Q: A glutamate on a loop of the target, the DNA-binding transcriptional regulator YafY, lies cupped by positively charged side chains of a nanobody. The sequences follow, each numbered sequentially rather than by an antibody scheme.

Target, possibly a single domain: MRKDYRFFKLTRIPDIEMIDEYFVRDIPENIFERSDDFEMEMIQVTLLFDVSMRTRVFEKFEEEDIQIKEEGIYVYTEMPNNDLLDSYILSCGDKVKVITPDVVRTRIIEKAKKLLEKYNI

Starting nanobody: EVQLVESGGGLVQPGGSLRLSCVGSGRFFRYHKVGWYRQAPGQEPEFLARITLLGRTYYADSVKGRFTISRDLAKSTVYLQMDYLKPEDTAVYYCNARRWFGDDEAWGQGTQVTVSS

What surrounds that glutamate?

A: It is the target's Glu62, which forms salt bridges with the binder's Lys33, Arg50 and Arg98. The target also offers acidic Glu64 and Glu78, and nonpolar Met40, Met42 and Met79. All structures and outcomes here come from computation, with nothing measured experimentally.

Q: The first round mutates the binder's CDR2 with p.Tyr58His. How does it fare?

A: It is computed to be favorable and becomes the parent, the design that later mutations build on. Histidine rests against the target's Glu64, as tyrosine did. The smaller ring may let the binder settle differently, since the pose shifts and its Arg56 gains salt bridges to the target's Asp65 and Glu78.

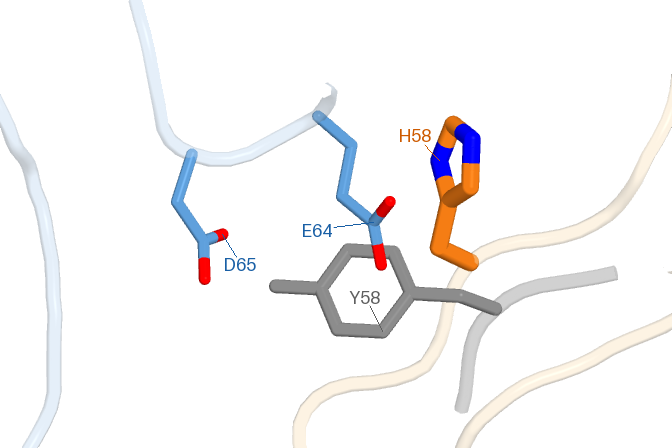
The p.Tyr58His site, with the old side chain in gray, the new in orange and target residues Glu64 and Asp65 in blue. The close-ups each come from a single predicted structure, whose polar contacts are dashed; a bond that most other predictions lack is treated as absent in the text.

Q: What about p.Leu54Asn, in the same loop?

A: It is a far poorer predicted binder. Leucine lies against the target's Met42, Ile43 and Glu78, whereas asparagine keeps only the Glu78 contacts, including a backbone hydrogen bond. A polar amide probably covers this patch badly. The binder's Tyr31 also loses its hydrogen bond to the target's Met40 backbone.

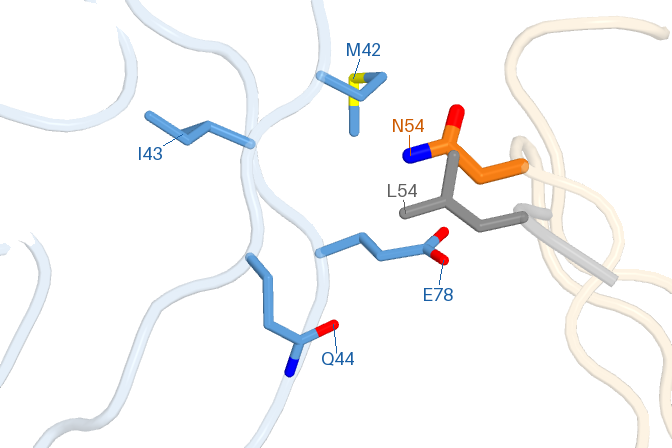
The p.Leu54Asn site with target Met42, Ile43, Gln44 and Glu78.

Q: And p.Asp103Leu, in CDR3?

A: It is computed to be neutral, so the parent stays. A salt bridge to the target's Lys60 gives way to nonpolar contact with its Val24, perhaps an even trade.

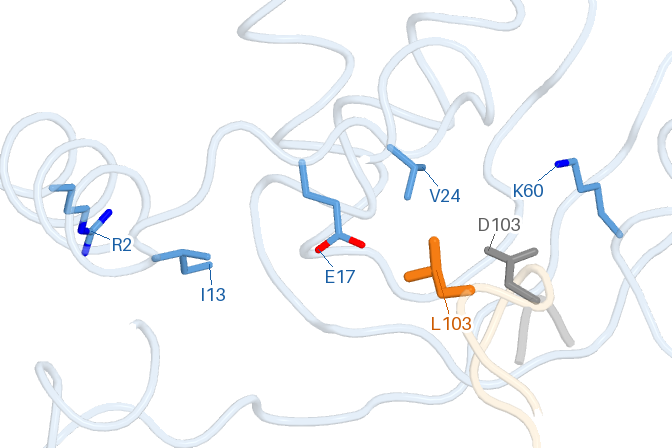
The p.Asp103Leu site with target residues including Val24 and Lys60.

Q: What happens with p.Leu53Gln in CDR2 plus p.Arg98Lys in CDR3?

A: The pair is predicted to stabilize the complex, and both are carried forward. Like leucine, glutamine touches the target's Met42 and hydrogen-bonds to Glu78 through the backbone. Lysine preserves arginine's salt bridge to Glu62. The pose moves, but these contacts don't explain the gain, and neither mutation can be credited alone.

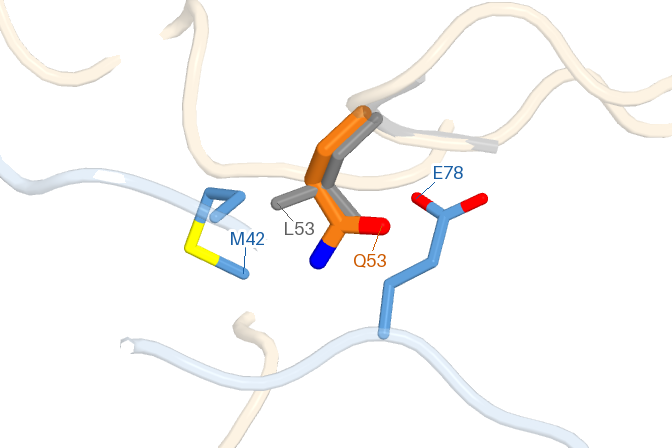
The p.Leu53Gln site with target Met42 and Glu78.

Q: How does p.Leu54Ile compare with this parent?

A: It is computed to be unfavorable. Isoleucine retains the target's Met42 and Glu78 but touches Gln44 instead of Ile43. It is as nonpolar as leucine but branches nearer the backbone, so shape seems to matter too.

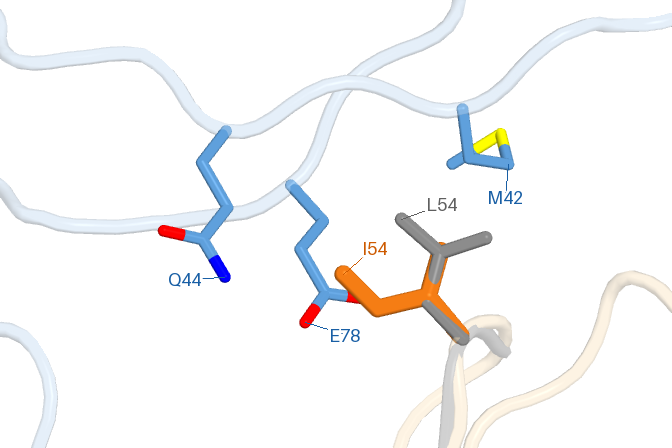
The p.Leu54Ile site with target Met42, Gln44 and Glu78, the old binder overlaid on the new pose.

Q: What of p.Tyr31Glu in CDR1 with p.Thr52Leu in CDR2?

A: Together they are predicted to destabilize the complex severely. Tyrosine packs against the target's Met40 and Met42 and hydrogen-bonds to the Met40 backbone, while glutamate only grazes Phe38 and Met40. Leucine still touches the target's Glu78 but lacks threonine's hydrogen bond, and the binder's Arg56 loses its salt bridge there. Either mutation could be responsible.

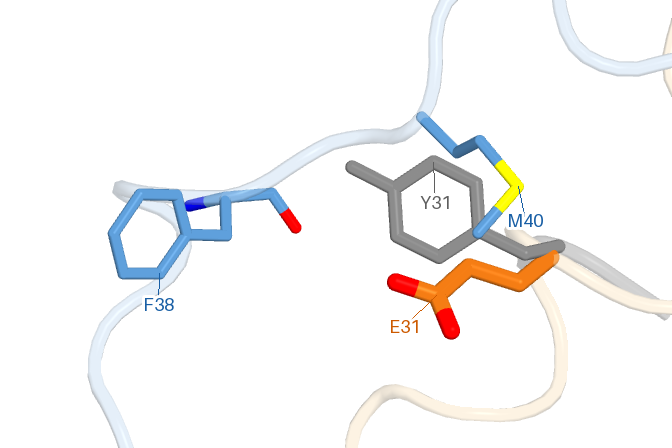
The p.Tyr31Glu site with target Phe38 and Met40, the old binder overlaid on the new pose.

Q: And p.Gly55His, in CDR2?

A: Predicted binding is about the same, and the mutation is not kept. Neither residue makes lasting contact with the target, which may be why the added bulk is tolerated.

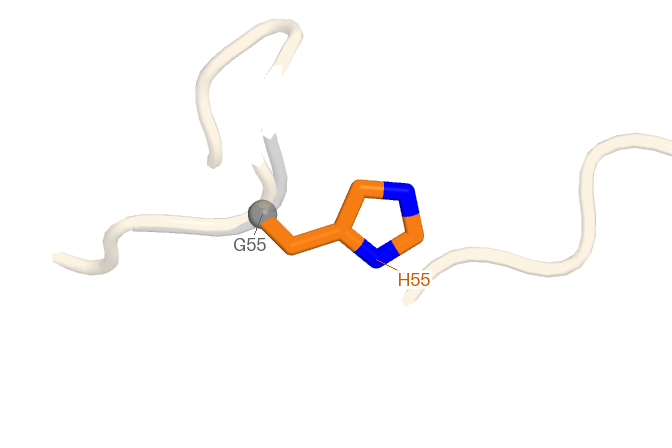
The p.Gly55His site, the old binder overlaid on the new pose, with no target residue near enough to draw.

Q: What does p.Arg50Tyr do, also in CDR2?

A: It makes a much poorer predicted binder. Arginine forms salt bridges with the target's Glu62 and Glu64. Tyrosine touches these residues and hydrogen-bonds to Glu64, but has no charge to offer them. The binder's Lys98 also loses its bridge to Glu62, suggesting a wider disturbance.

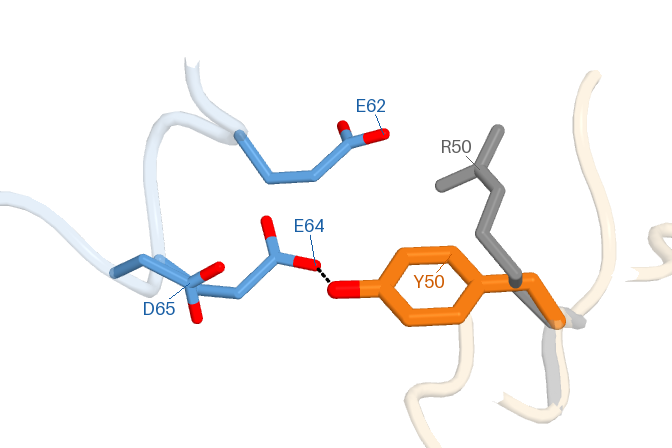
The p.Arg50Tyr site with target Glu62, Glu64 and Asp65.

Q: And p.Arg50Lys?

A: This too is computed to be strongly unfavorable. Lysine keeps the salt bridges but no longer packs against the target's Glu62. The binder's Lys33 also loses its packing there, and its His58 leaves the target's Glu64. Charge alone appears insufficient, and arginine's long reach and flat guanidinium group may organize the cluster.

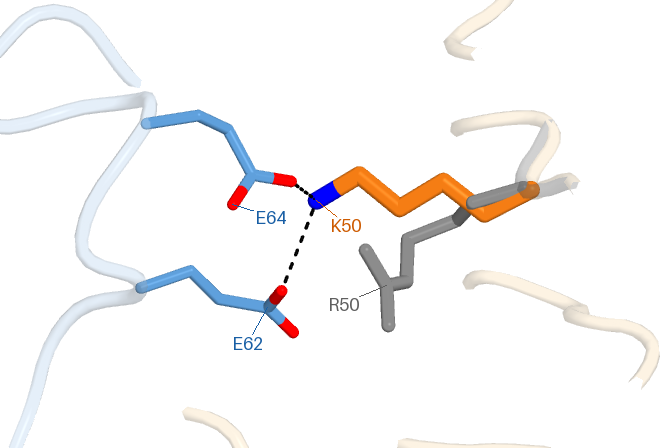
The p.Arg50Lys site with target Glu62 and Glu64, the old binder overlaid on the new pose.

Q: How does p.Arg27Lys fare, in CDR1?

A: The predicted stability of the complex hardly changes, and the parent stays. Arginine has a salt bridge to the target's Asp36, while lysine finds no regular partner, so that bridge seems dispensable.

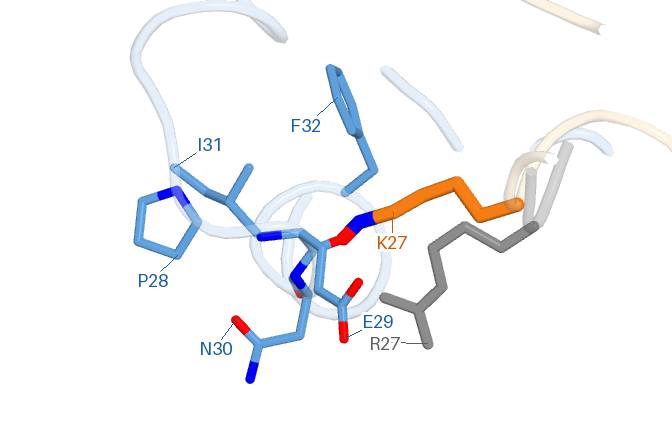
The p.Arg27Lys site with target Pro28 through Phe32, the old binder overlaid on the new pose.

Q: What about p.Arg99Gln, in CDR3?

A: It is computed to be neutral and is set aside. Neither side chain consistently reaches the target, so this charge probably contributes little.

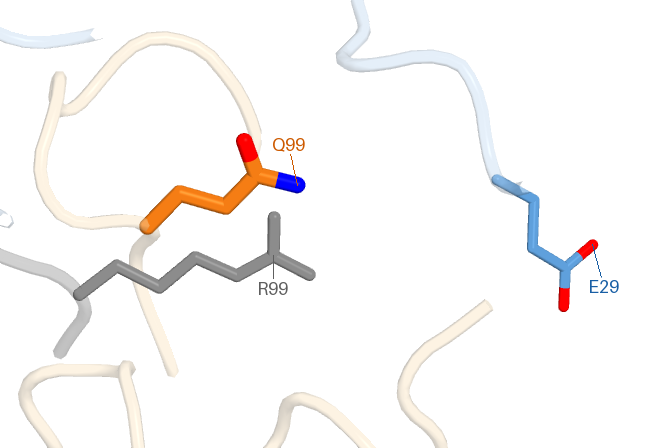
The p.Arg99Gln site with target Glu29.

Q: What comes of p.Thr52Val?

A: It is predicted to destabilize the complex. Valine has nearly threonine's shape and still touches the target's Glu78, but cannot hydrogen-bond to it. As in the design carrying leucine here, the binder's Arg56 loses its bridge to Glu78. The hydroxyl probably helps seat CDR2.

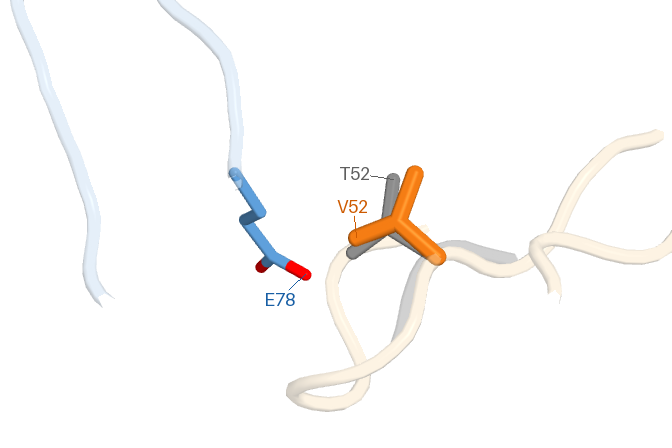
The p.Thr52Val site with target Glu78.

Q: And p.Lys33Asn, in CDR1?

A: The result is a poorer predicted binder. Lysine lies along the target's Glu62 and pairs with its charge, whereas asparagine merely brushes Glu78. It is probably too short, as well as uncharged, to fill the role.

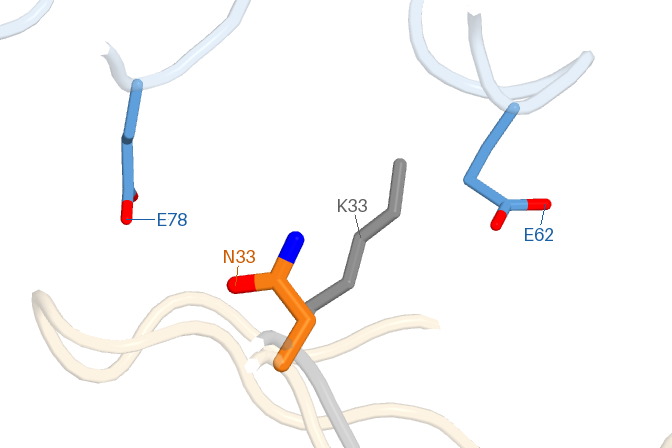
The p.Lys33Asn site with target Glu62 and Glu78.

Q: How does p.Phe101Leu do, in CDR3?

A: It is computed to be favorable and becomes the parent. In the previous parent, phenylalanine touches the target's Phe32. With the pose shifted, leucine nestles against Phe61, Met79 and Tyr88. A smaller, more flexible nonpolar side chain may fit that patch more easily.

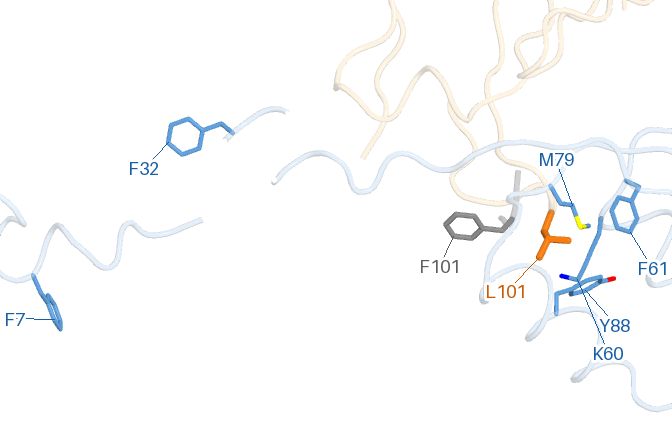
The p.Phe101Leu site with target residues including Phe32, Phe61, Met79 and Tyr88.

Q: What happens when p.Leu54Ile and p.Gly55His are combined on this parent?

A: They are predicted to destabilize the complex. Isoleucine again trades the target's Ile43 for Gln44, and binder positions 53 and 54 lose their backbone hydrogen bonds to Glu78. Histidine, like glycine, has no lasting target contact. The earlier single mutations point to isoleucine as the likelier cause.

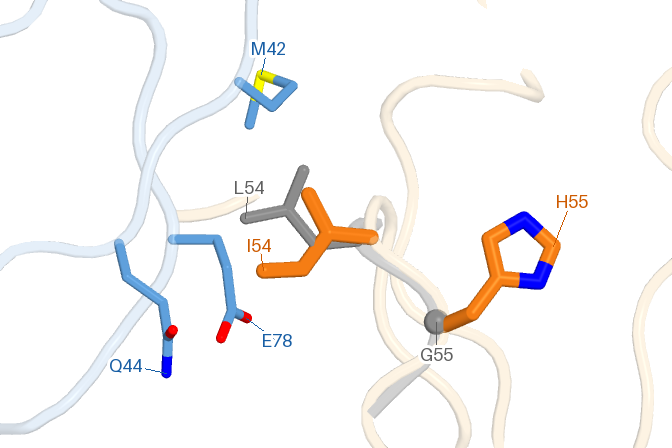
The p.Leu54Ile and p.Gly55His sites with target Met42, Gln44 and Glu78, the old binder overlaid on the new pose.

Q: And p.Gly55His alone on this parent?

A: It is computed to be neutral again and is not adopted. The position still makes no stable contact with the target, and the result supports attributing the previous loss to isoleucine.

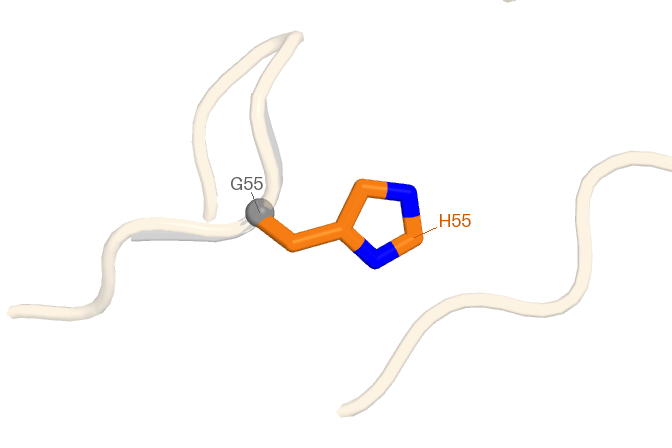
The p.Gly55His site, the old binder overlaid on the new pose, with no target residue in drawing range.

Q: What about p.Tyr31Trp with p.Arg50Ser?

A: That design is a far poorer predicted binder. Tryptophan still covers the target's Met40 and Met42, but loses tyrosine's Glu39 contact and hydrogen bond to the Met40 backbone. Serine gives up arginine's salt bridges and scarcely reaches the target's Glu64. Other rounds make the loss of arginine a plausible cause, though tryptophan's share is unknown.

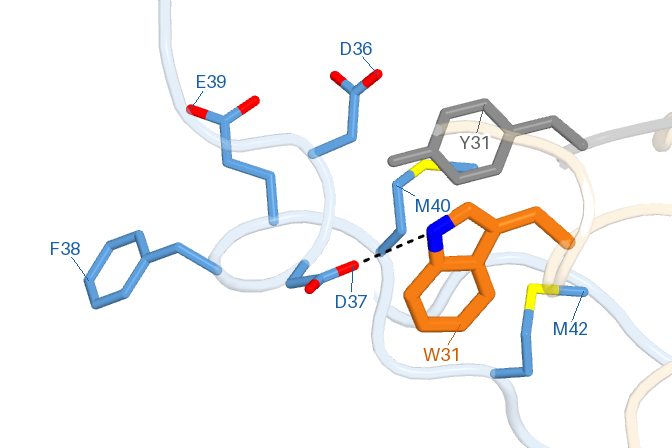
The p.Tyr31Trp site with target residues including Glu39, Met40 and Met42.

Q: Which design is best overall?

A: The one carrying p.Leu53Gln, p.Tyr58His, p.Arg98Lys and p.Phe101Leu. It is a far better predicted binder than the start, and its interface is modelled with confidence.

Final nanobody: EVQLVESGGGLVQPGGSLRLSCVGSGRFFRYHKVGWYRQAPGQEPEFLARITQLGRTHYADSVKGRFTISRDLAKSTVYLQMDYLKPEDTAVYYCNAKRWLGDDEAWGQGTQVTVSS

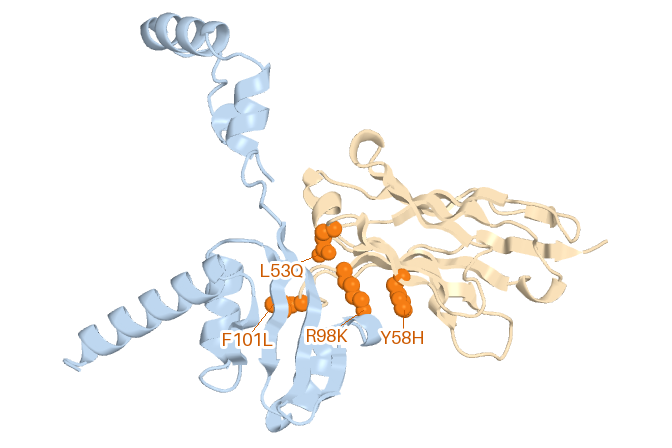
The whole final complex, with the target pale blue, the binder pale orange and side chains that differ from the start as orange spheres.

Q: So what does this target want from a binder?

A: The predictions favor long, positive side chains around the target's Glu62 and Glu64: specifically arginine at binder position 50, supported by Lys33 and Lys98, with histidine preferred to tyrosine at 58. Along the target's Glu78 and Met42, they favor a hydroxyl at binder position 52, leucine's nonpolar shape at 54 and intact backbone hydrogen bonds from 53 and 54.

The target's nonpolar surface is covered by the binder's Tyr31, Trp100 and Leu101. Leucine is preferred to phenylalanine at 101, while Tyr31 is only changed in pairs and Trp100 is untested. Binder positions 27, 55, 99 and 103 tolerate the substitutions tried. The predictions argue against replacing Arg50, even with lysine, putting a short neutral residue at 33, removing the hydroxyl at 52, or placing a polar or beta-branched side chain at 54.